Student: The target is a Toprim domain-containing protein from Herelleviridae: MVSVFIVEGWNDDKQLKFTYPDKLETIVTNGTKWHWKIRDKIQAKLDEGKQVYILTDPDAPGQAIADWLKSFFPELVQIDVPKEKACCMTGKRMKYGVEYMSRKDIRDMIGHLID

The starting design is an 83-residue minibinder: MSIPEQMKKIYEEYGLGDLFNDIMEVVALAPEAERSFMYMASQFLKNVSGMSKQEISELLKAIADIMRNMGEEIKERMRKANQ

Predicted structure:
Amino acid sequence: MVSVFIVEGWNDDKQLKFTYPDKLETIVTNGTKWHWKIRDKIQAKLDEGKQVYILTDPDAPGQAIADWLKSFFPELVQIDVPKEKACCMTGKRMKYGVEYMSRKDIRDMIGHLID
Amino acid sequence: MSIPEQMKKIYEEYGLGDLFNDIMEVVALAPEAERSFMYMASQFLKNVSGMSKQEISELLKAIADIMRNMGEEIKERMRKANQ
Repeated sequence: MVSVFIVEGWNDDKQLKFTYPDKLETIVTNGTKWHWKIRDKIQAKLDEGKQVYILTDPDAPGQAIADWLKSFFPELVQIDVPKEKACCMTGKRMKYGVEYMSRKDIRDMIGHLID
Repeated sequence: MSIPEQMKKIYEEYGLGDLFNDIMEVVALAPEAERSFMYMASQFLKNVSGMSKQEISELLKAIADIMRNMGEEIKERMRKANQ
């Protein structure tokens, strides 16, 4: 069974799947109108016996989402995203997310959770 | 001082008192909303001294957004139960 990673955006999903094609699943929190569907999606993966990890952005909103998820699923493990490797200067603002990580840094971060 | 009292003070200090009032309305809807708020708030309070003012403002707004979405879920569930 493949591991499931909870990410904030579809660009995070794309970068993970670029690194590990057909080797992982994601649950994307962005783009749902109802947060209640996210809990159902997570519960379904847990019921299938899959390992589910929190891989939200290493910034304030990402940590709030992680803490919210843990309030319902205290067993979920949050992956420590290396902030210095997950950043990109866009205009005059630093942005954070798995989408900005190199494939090598993604492999270093979660490779032990694949296969 | 209780966690809600500490959070109220911080929200008001950042000019976000209206957001705190919105959070408390959601907290009143269901025990699960109170549990989520208390957990997020406790984690925030543990880490706030190491945060910049911009980071604190962003996190206060993120908590409020999460609670608002949760409130909408709870209200929708209540509406369906009454059909």

How does it sit?

Tutor: Binder helix 3 lies against target Asp67, Trp68, Lys70, Ser71 and Phe72, while helix 4 runs from target Ala60 to Trp36. Binder Glu32 and Glu73 form salt bridges with target Arg39. Every structure and binding effect here is computed, not measured.

Student: Binder Glu55 grazes target Ala60 and Lys83, and binder Met70 rests on target Phe72. What happens to binding with p.Glu55His and p.Met70Pro?

Tutor: Predicted binding gets far weaker, with no reliable pose. Proline probably disrupts helix 4, though paired mutations obscure the cause.

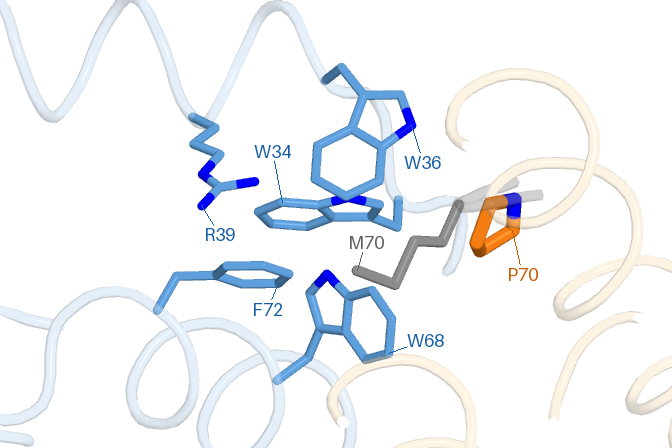
p.Met70Pro near target Trp68 and Phe72, with the old side chain gray, the new orange and target residues blue. Only one of the repeated predictions is pictured each time, with dashes for its possible hydrogen bonds; only those that persist from model to model count as bonds in the text.

Student: Binder Met40 touches target Asp67 and Trp68; binder Leu59 touches target Ala60 and Ala64. Do p.Met40Tyr and p.Leu59Lys do anything?

Tutor: Yes, they greatly weaken predicted binding, leaving no convincing placement. Tyrosine may be too bulky, or lysine's charge unsuited to the alanines.

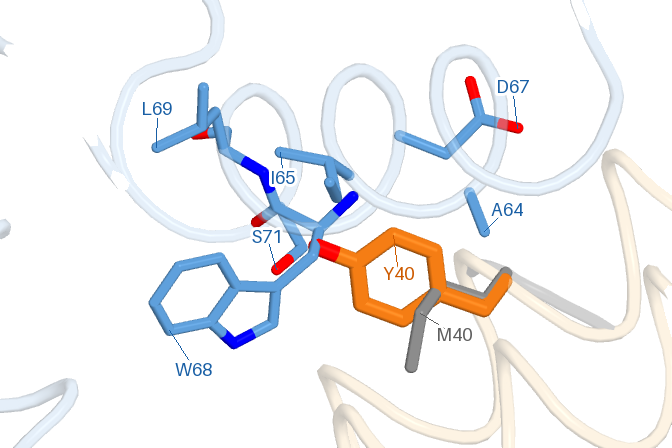
p.Met40Tyr on the parent's pose, near target Asp67 and Trp68.

Student: Binder Glu58 brushes target Ala60. Besides its salt bridge, binder Glu73 contacts target Trp36 and hydrogen-bonds to its backbone. Would you expect p.Glu58Thr and p.Glu73Lys to help?

Tutor: No, they should hinder engagement severely. The pose becomes uncertain, plausibly because target Arg39 repels lysine.

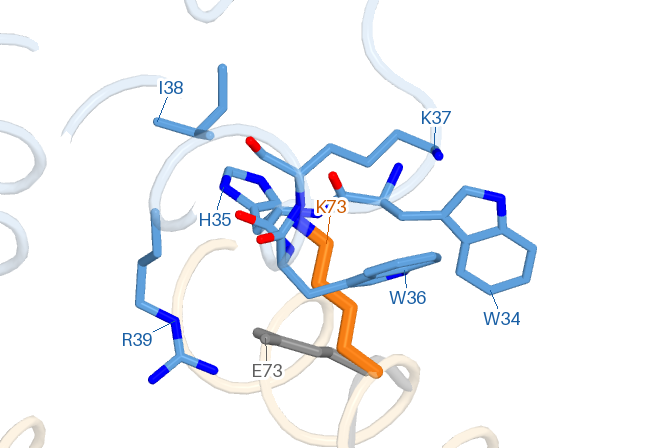
p.Glu73Lys on the parent's pose, near target Trp36 and Arg39.

Student: Binder Tyr39 covers target Asp67, Lys70 and Ser71, while binder Glu72 has no lasting contact. Is binding preserved, improved or reduced following p.Tyr39Ile and p.Glu72Asn?

Tutor: Sharply reduced in the prediction, without a dependable pose. Isoleucine probably cannot replace the ring's broad surface.

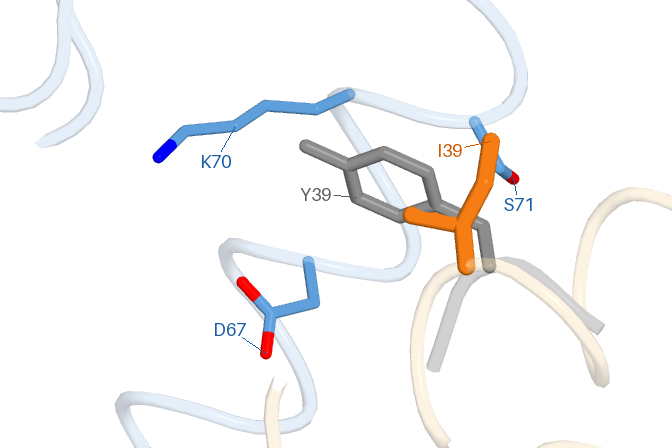
p.Tyr39Ile near target Asp67, Lys70 and Ser71.

Student: Binder Ser36 hydrogen-bonds to target Ser71 and touches target Phe72. What happens with p.Ser36Lys plus p.Glu55Asp at the interface's edge?

Tutor: Modelled binding gets much weaker, and no clear pose emerges. Lysine may not fit where the small serine sits.

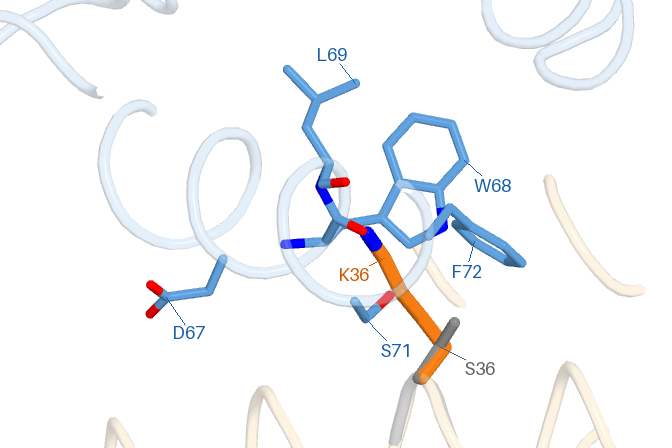
p.Ser36Lys on the parent's pose, near target Ser71 and Phe72.

Student: Binder Gln43 leans on target Asp67, and binder Met78 has no steady partner. Do p.Gln43Lys and p.Met78Arg affect binding at all?

Tutor: Yes, they strengthen predicted binding, and both enter the parent. Binder Lys43 still touches target Asp67, perhaps helped by opposite charges, while binder Arg78 makes no stable contact. Elsewhere, binder Asp65 gains target Thr32, and binder Arg77 meets target Trp36 and hydrogen-bonds to its backbone. Neither mutation can be credited alone.

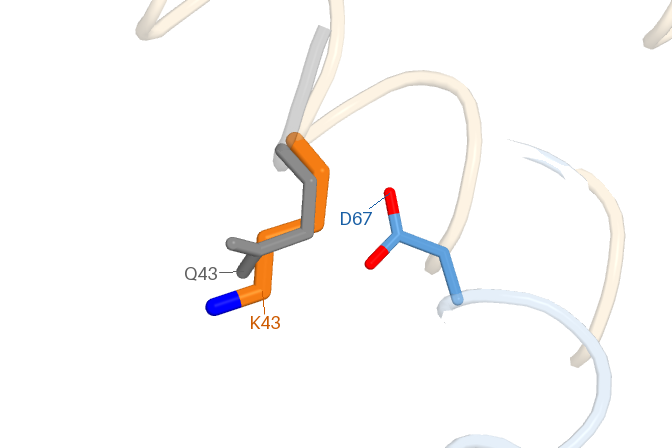
p.Gln43Lys beside target Asp67.

Student: In this parent, binder Ala62 touches target Pro61, and binder Lys80 touches target Trp36. Should p.Ala62Leu and p.Lys80Asn help?

Tutor: No, they should hinder engagement greatly. Leucine keeps the proline contact, but asparagine leaves the tryptophan. Binder Ile66 loses target Ile65, and binder Asn69 loses a hydrogen bond to target Trp34's backbone. The larger leucine may wedge helix 4 away.

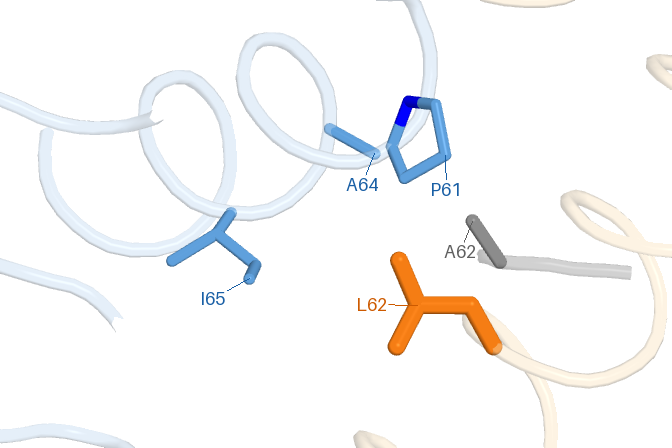
p.Ala62Leu near target Pro61, Ala64 and Ile65.

Student: Binder Glu32 pairs with target Arg39 and, like binder Met70, touches target Phe72. How does binding fare following p.Glu32Asp and p.Met70Asp?

Tutor: It is predicted to fall steeply. Binder Asp70 takes over the salt bridge, but binder Asp32 only grazes target Phe72, and the backbone bonds to target Trp34 and Trp36 disappear. Charge pairing apparently cannot replace covering the aromatic ring.

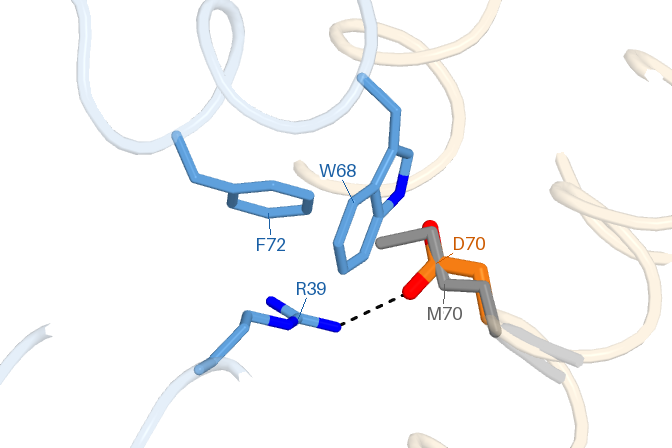
p.Met70Asp near target Arg39, Trp68 and Phe72.

Student: Binder Lys43 sits against target Asp67, and binder Glu55 skims target Ala60. What happens with p.Lys43Glu and p.Glu55Met?

Tutor: Computed binding gets far weaker, with no trustworthy pose. Repulsion between glutamate and target Asp67 is a likely contributor.

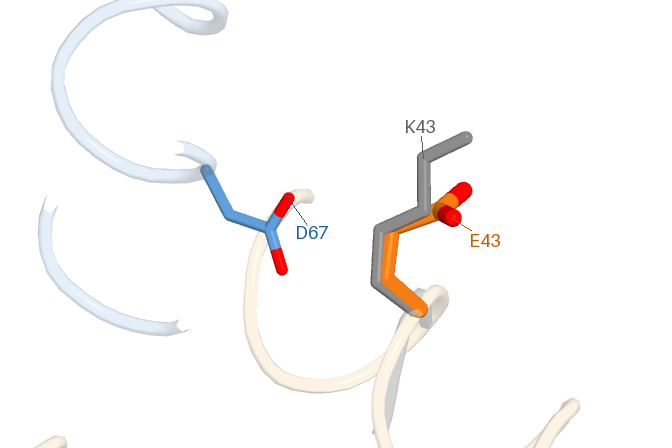
p.Lys43Glu on the parent's pose, beside target Asp67.

Student: Binder Glu32 still pairs with target Arg39, and binder Tyr39 spans target Asp67, Lys70 and Ser71. Do p.Glu32Leu and p.Tyr39Arg change anything?

Tutor: Yes, they weaken predicted binding greatly. Leucine keeps target Phe72 but cannot form the salt bridge, and the new arginine loses target Asp67. Binder Arg35 gains a hydrogen bond to target Ser71's backbone, apparently too little compensation.

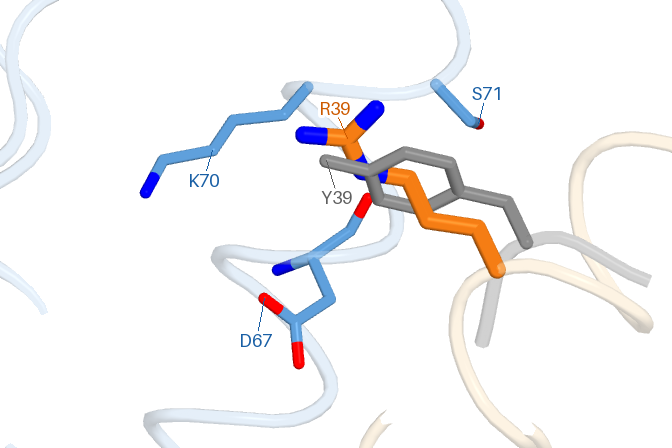
p.Tyr39Arg near target Asp67, Lys70 and Ser71.

Student: Binder Asp65 contacts target Thr32, and binder Met70 contacts target Phe72. Would you expect p.Asp65His and p.Met70Ile to help?

Tutor: No, engagement should suffer badly. Histidine scarcely reaches target Thr32, isoleucine shifts to target Trp68, and the backbone bonds to target Trp34 and Trp36 vanish. Shape may matter at binder position 70 as well as hydrophobicity.

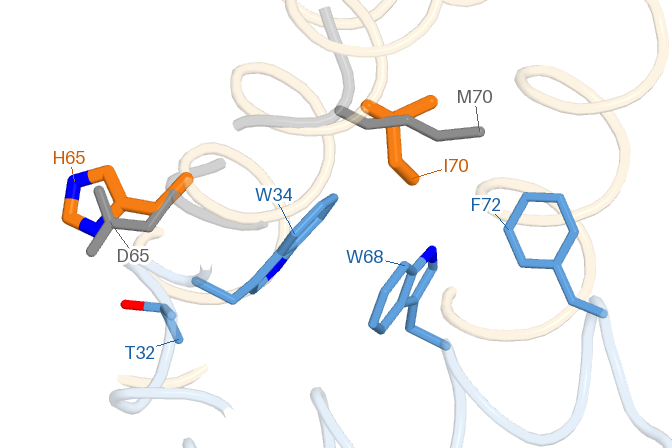
p.Met70Ile and p.Asp65His near target Thr32, Trp34, Trp68 and Phe72.

Student: Binder Lys43 meets target Asp67, and binder Leu59 covers target Ala60 and Ala64. Is binding preserved, improved or reduced following p.Lys43Gln and p.Leu59Met?

Tutor: Improved, by prediction, so this becomes the parent, retaining binder Arg78. The restored glutamine still touches target Asp67. Methionine keeps both alanines and adds target Gln63. Its flexible reach may explain the gain, though this round cannot separate it from the reversion.

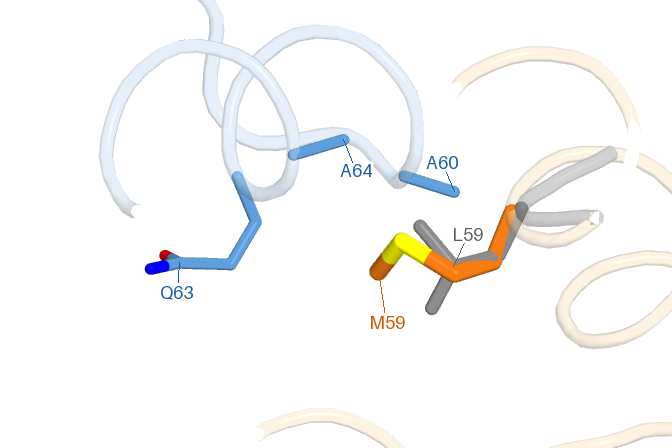
p.Leu59Met near target Ala60, Gln63 and Ala64.

Student: Binder Arg77, though near positive target Arg39, holds target Trp36 and forms a salt bridge with target Asp40. What happens with p.Arg77Phe plus p.Met59Leu at that alanine patch?

Tutor: Predicted binding gets far weaker. Leucine loses target Gln63, and phenylalanine finds no steady contact. Losing arginine's hydrogen bond and salt bridge probably contributes.

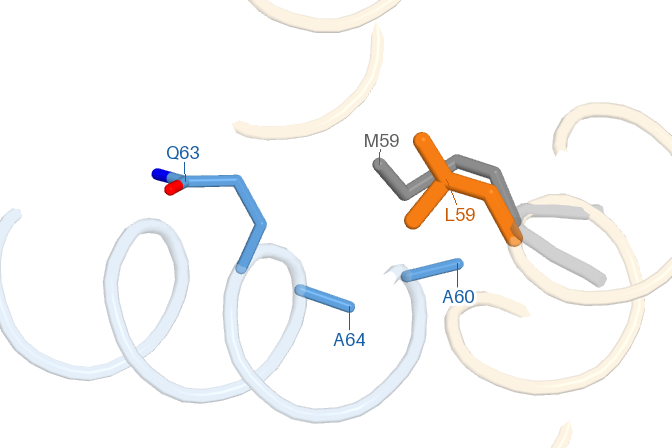
p.Met59Leu near target Ala60, Gln63 and Ala64.

Student: Binder Met40 lies against target Asp67 and Trp68, and binder Glu76 against target Trp36. Do p.Met40Asn and p.Glu76Asp do anything?

Tutor: Yes, modelled binding weakens sharply. Asparagine keeps both contacts and adds hydrogen bonds to the backbone of target Ala64 and Trp68, but binder Asp76, Arg77 and Lys80 all lose target Trp36. The added bonds seemingly cannot offset the lost packing.

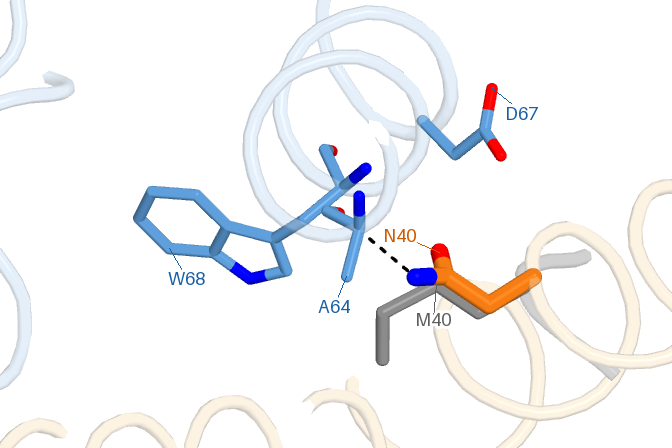
p.Met40Asn near target Ala64, Asp67 and Trp68.

Student: Binder Ser36 hydrogen-bonds to target Ser71, and binder Glu58 just reaches target Ala60. Should p.Ser36Met and p.Glu58Ile help?

Tutor: No, they should strongly hinder engagement, and the placement is uncertain. As with lysine, crowding at binder position 36 and a lost hydrogen bond are plausible causes.

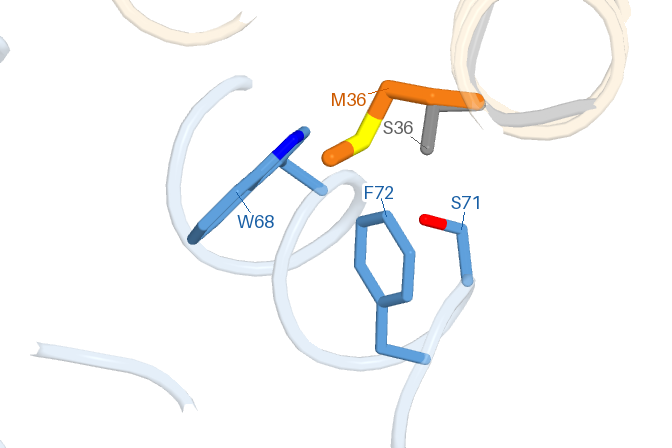
p.Ser36Met on the parent's pose, near target Trp68, Ser71 and Phe72.

Student: Binder Met40 contacts target Asp67 and Trp68, while binder Glu73 engages target Trp36 and Arg39. Is binding preserved, improved or reduced following p.Met40Leu and p.Glu73Lys?

Tutor: Greatly reduced in the prediction. The binder sits differently, with leucine on target Ile65 and lysine on target Asp67. Reversing the charge facing target Arg39 probably destabilizes the original arrangement.

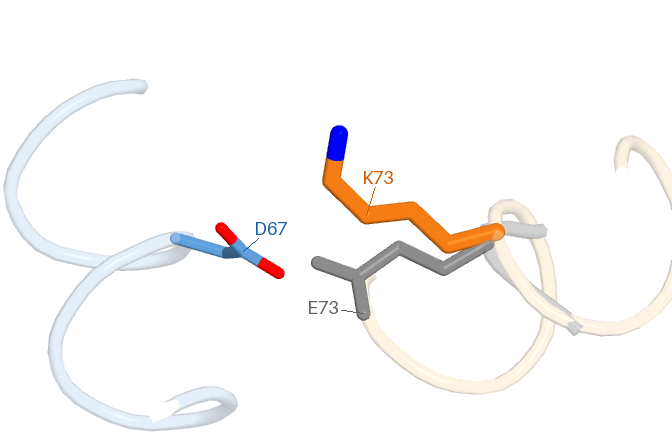
p.Glu73Lys near target Asp67, with the parent laid onto the new pose.

Student: Which design is best overall?

Tutor: The one carrying p.Leu59Met and p.Met78Arg. It has a confidently modelled interface and far better predicted binding than the start: MSIPEQMKKIYEEYGLGDLFNDIMEVVALAPEAERSFMYMASQFLKNVSGMSKQEISEMLKAIADIMRNMGEEIKERRRKANQ

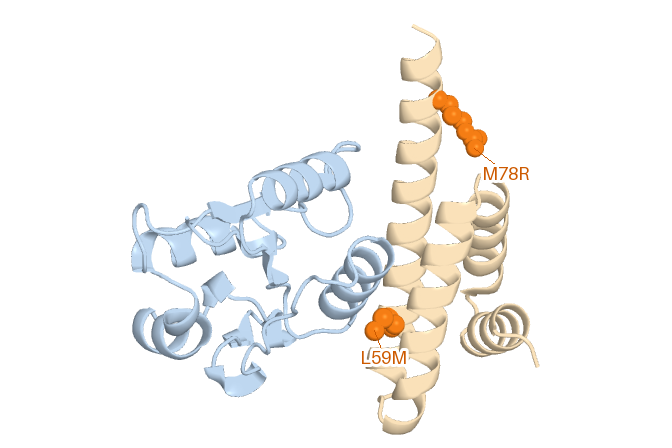
The final complex, with the target pale blue, the binder pale orange, and p.Leu59Met and p.Met78Arg as orange spheres.

Student: What does this target want from a binder?

Tutor: The mutations come in pairs, so individual preferences are inferences. On binder helix 3, the predictions favor a small hydrogen-bonding Ser36, a broad aromatic Tyr39 and a flexible, nonpolar Met40. On binder helix 4, they favor a long Met59, a small Ala62, and hydrophobic Ile66 and Met70 against the target's aromatic rings.

They also favor acidic binder Glu32 and Glu73 around target Arg39, and long side chains at binder positions 76, 77 and 80 around target Trp36, with arginine at 77 bonding to its backbone. Binder Arg78 stays, although direct contacts explain no benefit.

They disfavor proline within helix 4, bulk at binder positions 36 and 62, an acid facing target Asp67, and lysine replacing binder Glu73.